A tyrosine sits in a loop beside a β-sheet on the target, the small ribosomal subunit protein bS6m from Euteleostomi. Together, loop and sheet formed the site for a helical minibinder of 79 residues.

Target sequence: MPRYELALILKAMQRPEAAAALRRTVETLLERGAVVRDLENLGERRLPYKVSKHNQRHTHGGYYLIDFHASPSVVKGVLNHLERDVDVIRPTMLKKDAEGSQGSQASQAQCCGPSPAQTNKRPST

Starting binder sequence: NPLENPTRSQRRVLRIHRRMYRRLVRMSRSRRIRRLLRMTFLILIEMAAEMNEDELREMRRILPRIYRDFRRMVREGNQ

The two are predicted to dock like this:
């Protein structure tokens, strides 16, 4: 199965609520047949620009990365589910290749640095 | 997919984002900060795809402030 990285921005919430939102996301992946490899909490930070989602403006968000394996049809379904989740400001799916820790993804900028749409040659560490 | 055929205004903003992203990653000594930079870069390019001409103009106006804040984040993370 292809390997993906879900870059997940959750709205600012207290820890129990953020954990519940993450649990829902992981459960959705598992229910659809994904194999979850890792989850990293990168912390709550100010967004680089105001984001309006679900009729609310957001200035802060929780940054999370989830590594997993799934079929492309699972990825599409998970993205649709996450777009409807009111606690999710922005889901971004990156396809990862066997080459390294970065992934490629179907809908992003071309060339040069790390790209959500391309196999990425960016060295880790 | 609008970023496969970006407008001229989108290309200008994306070029700035790519250039600044590369510089900030090169400055960073922390894997955690590099992952944060990658997520932030993805947000900014996805936002550029959703912006109209007026919003892109405003984005270009505030970009120096945005990247000043990112540079500070990298320097603090290098300590």
């Amino acid at each position: 199965m292809p390997r993906y990285e879900l870059a997940l921005i959750l709205k600012a919430m207290q820890r129990p609520e953020a954990a519940a939102a993450l649990r829902r996301t992981v459960e959705t992946l598992l229910e659809r047949g994904a194999v979850v490899r890792d989850l990293e909490n990168l912390g709550e930070r100010r967004l680089p620009y105001k984001v309006s989602k679900h009729n609310q403006r957001h200035t802060h968000g929780g940054y999370y990365l989830i590594d997993f394996h799934a079929s492309p049809s699972v990825v599409k379904g998970v993205l649709n589910h996450l777009e409807r989740d009111v606690d999710v400001i922005r889901p971004t799916m990156l396809k990862k290749d066997a080459e390294g820790s970065q992934g490629s993804q179907a809908s992003q900028a071309q060339c040069c640095g790390p790209s959500p749409a391309q196999t990425n040659k960016r060295p880790s560490t | 997919n609008p970023l496969e055929n970006p407008t001229r205004s989108q290309r200008r903003v994306l070029r700035i984002h790519r250039r600044m992203y590369r510089r900030l990653v090169r400055m960073s000594r922390s894997r955690r900060i590099r992952r944060l930079l990658r997520m932030t870069f993805l947000i900014l390019i996805e936002m550029a795809a959703e912006m109209n001409e007026d919003e892109l103009r405003e984005m270009r106006r505030i970009l120096p402030r945005i990247y000043r804040d990112f540079r500070r984040m990298v320097r603090e993370g290098n300590q």

Every structure and outcome here was computed rather than measured, with the effect of each mutation inferred from a predicted complex.

At the start, the binder's second helix lay across the sheet, presenting nonpolar side chains to target residues such as L42, Y63 and L65, and charged ones to target E5, E40 and R90. The second and third helices both met the loop carrying target P48 and that tyrosine, Y49. Each variant was built from the best design so far, the incumbent, and compared with it.

## Variant 1: M73E

With M73E, the binder's predicted hold on the target was essentially unchanged. Binder M73, in the third helix, had rested against target R45, and the glutamate formed a salt bridge with that arginine as the pose shifted. An ion pair must compete with water, so it may have been worth no more than the packing it replaced. The mutation was not kept.

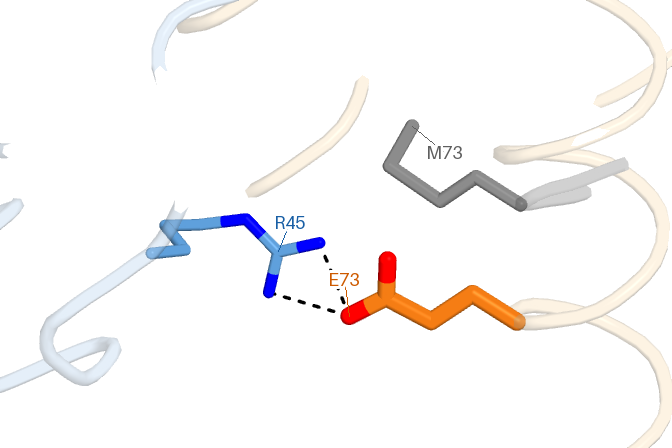
Binder M73E beside target R45, with the old side chain in gray, the new one in orange and the target residue in blue. These views use one predicted model apiece and draw its polar contacts as dashes; a bond that most other predictions lack is treated as absent in the text.

## Variant 2: M51Q

The M51Q variant was predicted to bind neither more strongly nor more weakly than the incumbent. Binder M51, in the loop after the second helix, had leaned on target Y49, whereas the more polar glutamine only grazed the ring. The binder also moved, parting its T40 from target P48. Neither contact appeared essential in this setting, and the starting design stayed.

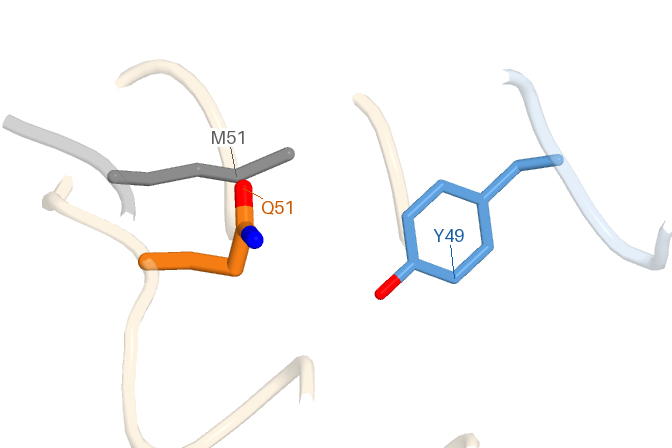
Binder M51Q beside target Y49.

## Variant 3: V25I and M39V

V25I with M39V brought no real change in predicted binding. Binder position 25, in the first helix, had no consistent target contact with either side chain. Binder M39, in the second helix, had spread over target A7, L8, I9, Y63 and L65, while the shorter valine reached only A7 and L65. The contacts did not explain why this smaller footprint cost nothing. Neither mutation was retained.

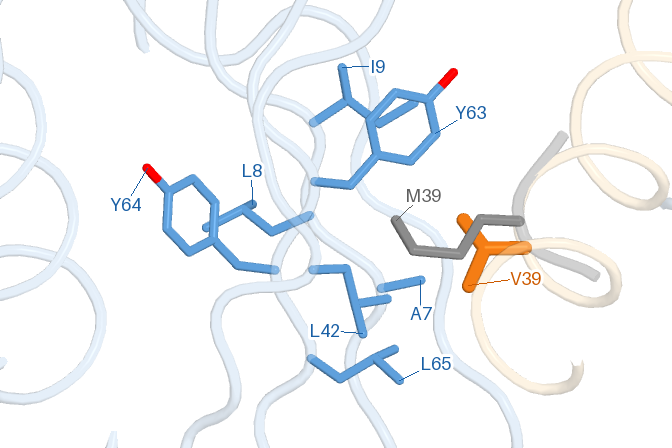
Binder M39V with target residues including A7, I9, Y63 and L65.

## Variant 4: L36D

With L36D, the modelled grip on the target loosened sharply. Binder L36, in the second helix, had nestled against target L42, R45 and Y63. The aspartate variant could not be placed reliably on the target, so its contacts were unknown. A likely reason for the loss is that a short, charged side chain is costly to strip of water and covers nonpolar surface poorly, even with an arginine nearby. Leucine stayed.

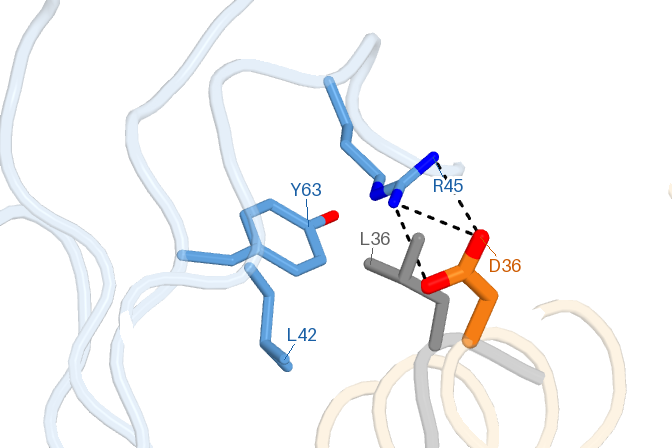
Binder L36D with target L42, R45 and Y63.

## Variant 5: E4Y

Built from the incumbent, the E4Y variant was expected to bind about equally well. Position 4 lay in the binder's N-terminal loop, and although the pose shifted, neither glutamate nor tyrosine made lasting contact with the target. An aromatic ring presumably offers little without a surface to settle on. The mutation was dropped.

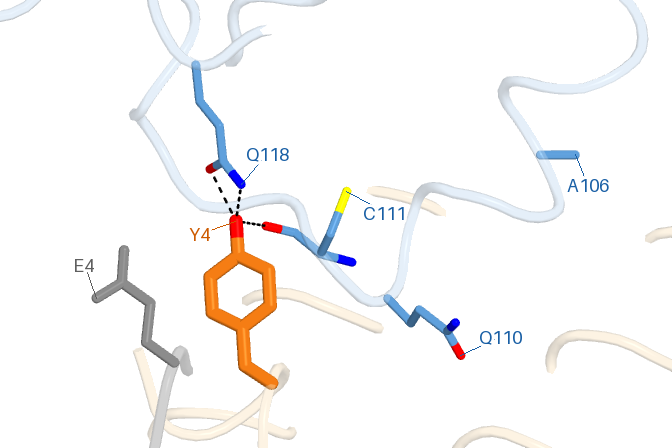
Binder E4Y with target A106, Q110, C111 and Q118.

## Variant 6: I45Q

I45Q made no appreciable difference to computed binding. Binder I45, in the second helix, had only brushed target A109, and in the shifted pose glutamine brushed target Q108 instead. Such marginal contact probably explains why nonpolar and polar side chains served alike. The incumbent stood.

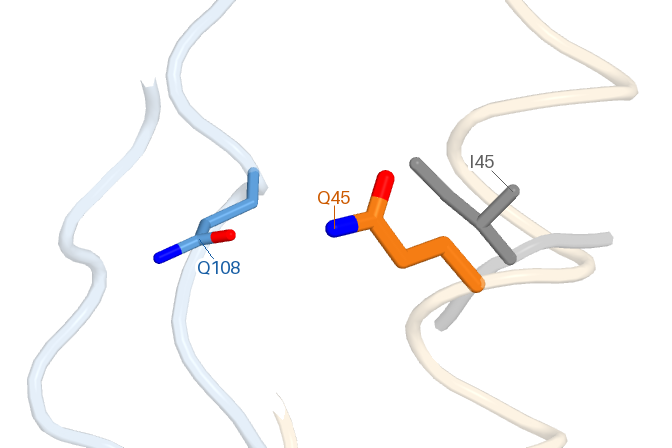
Binder I45Q near target Q108, with the old binder superimposed on the new pose.

## Variant 7: R22T

With R22T, the predicted hold stayed much the same. Binder R22, in the first helix, had skimmed target C112, and threonine made no persistent contact. The arginine had formed no salt bridge with the target, so there was apparently little to lose with its charge and length. R22T was not carried forward.

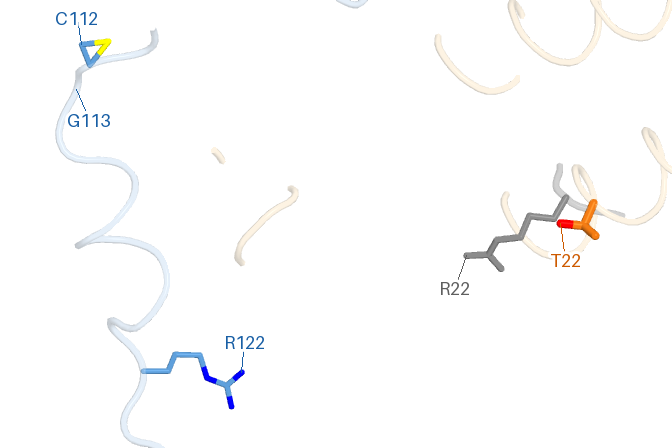
Binder R22T with target C112, G113 and R122.

## Variant 8: R35K and I62D

The variant combining R35K and I62D was predicted to be a far stronger binder than the incumbent. In the second helix, binder R35 had formed salt bridges with target E5 and E40 and lain against target E40, L42 and L65. Lysine kept the interactions with E40 and L65 but gave up the others. In the third helix, binder I62 had touched target Y49, and aspartate preserved that contact while adding a hydrogen bond to the tyrosine.

The binder also resettled, bringing its T40 against target Y63, its I66 against target Y49 and its E58 into a salt bridge with target K50. A carboxylate is a good partner for a tyrosine hydroxyl, and closer engagement of the target loop may explain the gain. Neither mutation was tried alone, however, so the credit belonged to the pair. Both entered the new incumbent.

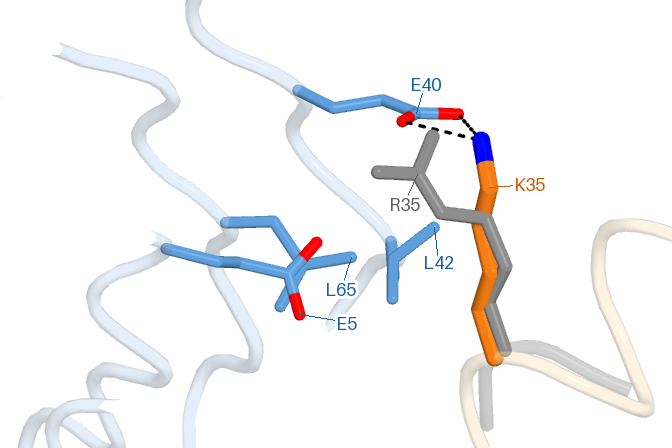
Binder R35K with target E5, E40, L42 and L65.

## Variant 9: M39V and E46S

M39V with E46S gave a worse predicted binder. Valine at binder position 39 still met target A7, Y63 and L65 but lost target I9. Farther along the second helix, binder E46 had lain against target R90 in a salt bridge, and serine offered that arginine only a hydrogen bond. A new contact between binder L42 and target T92 evidently did not compensate.

The earlier tolerance of M39V cast some suspicion on serine, but the background had changed, and shortening both side chains together may have mattered. Both mutations were discarded.

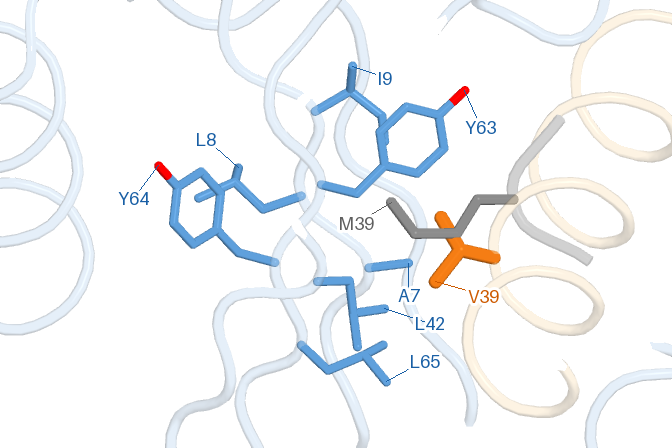
Binder M39V with target residues including A7, I9, Y63 and L65.

## Variant 10: T40M

With T40M, the binder's predicted hold tightened. Binder T40, in the second helix, had touched target P48 and Y63. Methionine kept both contacts and also reached target R45. Its long, flexible side chain probably filled the space between sheet and loop better than threonine, using the hydrocarbon stem of the arginine as a packing surface. T40M joined the incumbent.

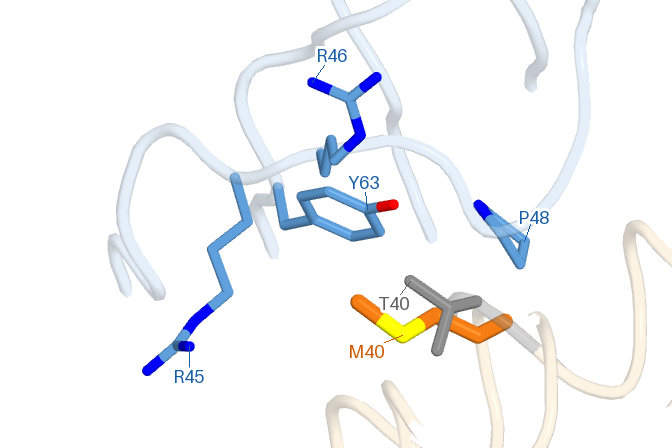
Binder T40M with target R45, R46, P48 and Y63.

## Variant 11: E4S

The E4S variant was modelled as neither stronger nor weaker than the incumbent. Glutamate in the binder's N-terminal loop still had no stable partner, and serine made only glancing contact with target C112 as the pose moved. Like E4Y, this suggested that the position contributed little, and the mutation was left out.

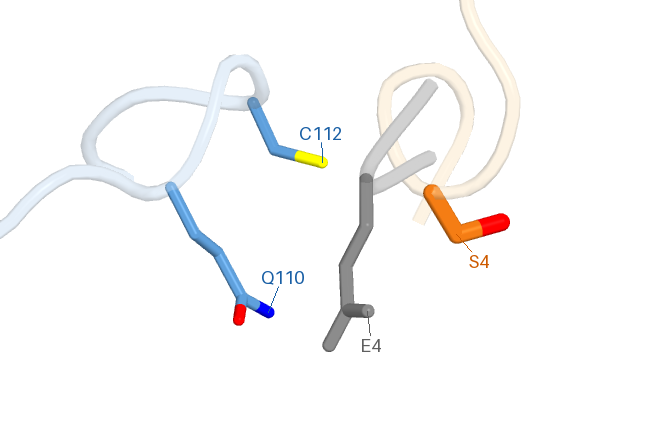
Binder E4S with target Q110 and C112.

## Variant 12: E46Y

E46Y left predicted binding about where it was. Tyrosine at binder position 46 gave up the salt bridge to target R90 but still lay against that arginine. Aromatic rings often associate well with arginine, which may have offset the lost ion pair. A negative charge therefore seemed optional here, although the incumbent kept its glutamate.

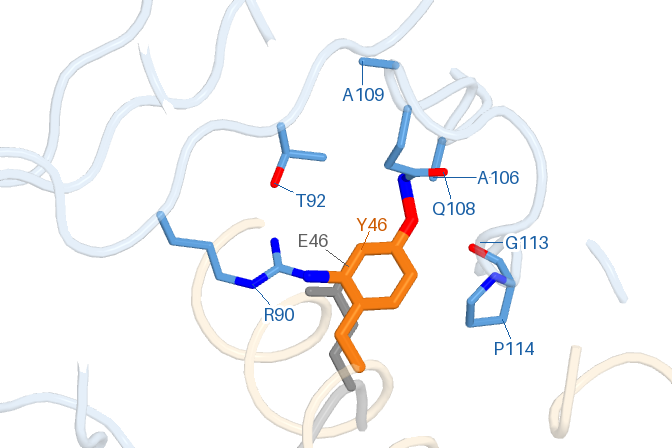
Binder E46Y with target residues including R90 and T92.

## Variant 13: I43L

With I43L, the computed hold on the target grew firmer. Binder I43, in the second helix, had contacted target I9 and P48. Leucine kept P48 and exchanged I9 for target V51 and R90, while binder M39 moved from target I9 to L8 in the adjusted pose. Leucine and isoleucine are the same size but branch at different carbons, so the gain probably came from shape, perhaps helped by leucine's greater preference for helices. I43L was carried forward.

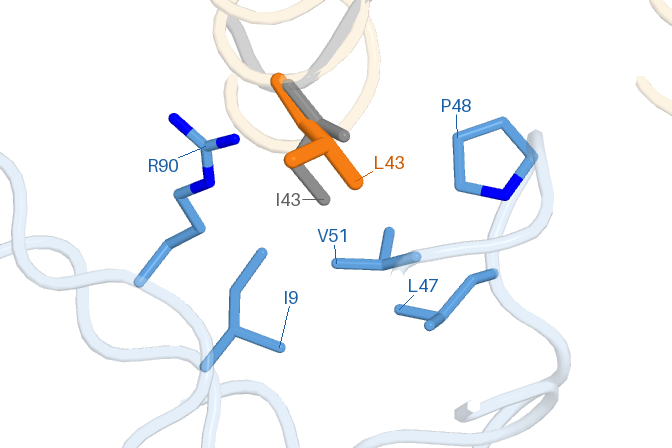
Binder I43L with target I9, L47, P48, V51 and R90, with the old binder superimposed on the new pose.

## Variant 14: L36W and I66V

The variant carrying L36W and I66V was predicted to be much the weaker binder. Tryptophan at binder position 36 retained target R45 and Y63 but lost target L42. Valine at binder position 66, in the third helix, kept target Y49 and added P48.

As the pose changed, binder M40 lost target R45 and Y63, and binder M51 left target Y49. New hydrogen bonds, from binder H17 to target Y49 and from binder R32 to the backbone of target N41, did not make up the difference, nor did binder L44 reaching Y49. The bulky indole may have pushed the second helix out of its close fit, though a role for I66V could not be excluded. Neither mutation was kept.

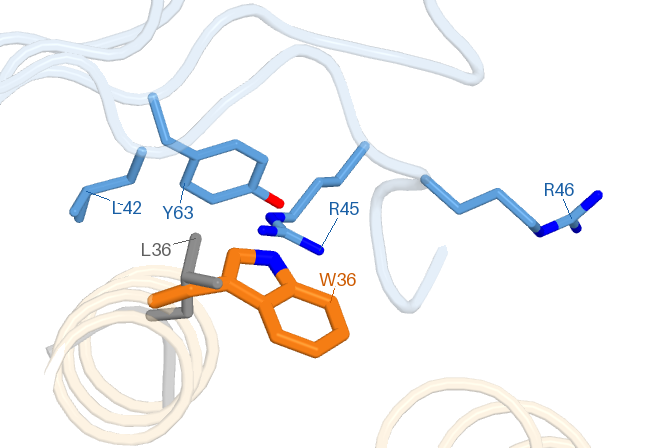
Binder L36W with target L42, R45, R46 and Y63.

## Variant 15: M39I and E46H

M39I with E46H produced no clear change in expected binding. Isoleucine at binder position 39 kept target A7, Y63 and L65 and traded target L8 for I9. Binder E46 had made a salt bridge with target R90 and a hydrogen bond with target T92, whereas histidine rested against R90 and hydrogen-bonded to it. Binder R18 also met target P114, and binder L42 met target T92. These exchanges seemed to balance, and the incumbent remained.

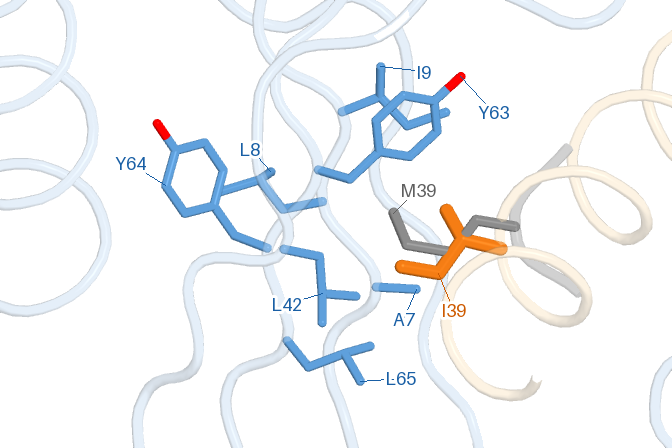
Binder M39I with target residues including A7, L8, I9, Y63 and L65.

## Variant 16: N1S and R32I

With N1S and R32I, the predicted hold was about the same. Binder residue 1 had no steady partner in either form. Binder R32, in the second helix, had lain against target L42 and hydrogen-bonded to its backbone, but had also placed a positive charge near target R45. Isoleucine scarcely reached either residue. Elsewhere, binder Y21 gained target P114 and binder M73 lost target R45. Relief of charge repulsion may have offset the lost interactions. Neither mutation was adopted.

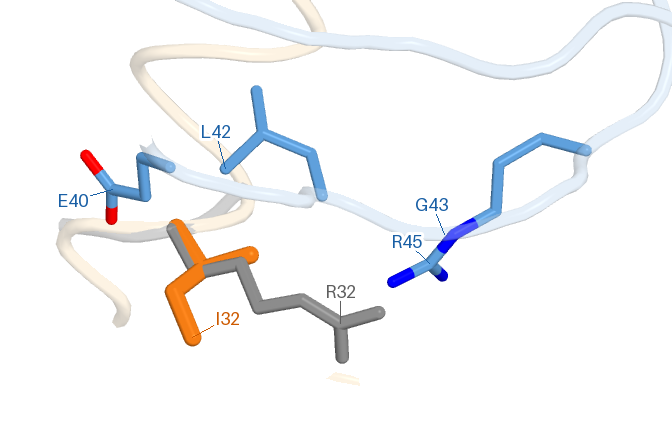
Binder R32I with target E40, L42, G43 and R45.

## The resulting design

The best design overall carried R35K, T40M, I43L and I62D. Its interface was modelled with confidence, and it was predicted to bind far better than the start.

Final binder sequence: NPLENPTRSQRRVLRIHRRMYRRLVRMSRSRRIRKLLRMMFLLLIEMAAEMNEDELREMRRDLPRIYRDFRRMVREGNQ

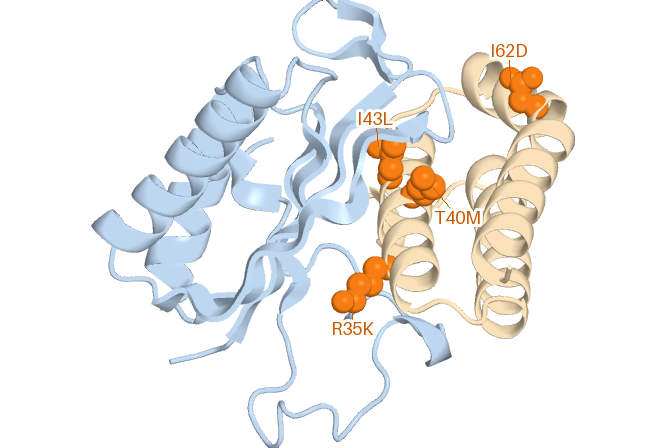
The whole final complex, with the target in pale blue, the binder in pale orange and the side chains that differ from the start as orange spheres.

## What the target wants from a binder

The predictions favored a well-fitted nonpolar face on the binder's second helix. That meant leucine at position 36 against target L42, R45 and Y63, methionine at 40 spanning target R45, P48 and Y63, and leucine at 43 against target P48, V51 and R90. Binder position 39 covered the sheet near target A7 and L65, and accepted valine or isoleucine in some combinations.

Around that face, the favored design paired binder K35 with target E40 and binder D62 with target Y49, choices supported only as a pair. Binder M47, M51, M59 and I66 surrounded the same tyrosine. Complementary charges lined the edges, with binder R38 at target E5, binder E58 at target K50, and binder E46 and E50 at target R90. Tyrosine also served at binder position 46, as did histidine alongside M39I. The substitutions tried at binder positions 1, 4, 22, 25, 32, 45, 51 and 73 came with little predicted change.

The predictions argued against shortening binder positions 39 and 46 together to valine and serine. They argued most strongly against replacing binder L36, whether with a charged aspartate or, in the company of I66V, a bulky tryptophan.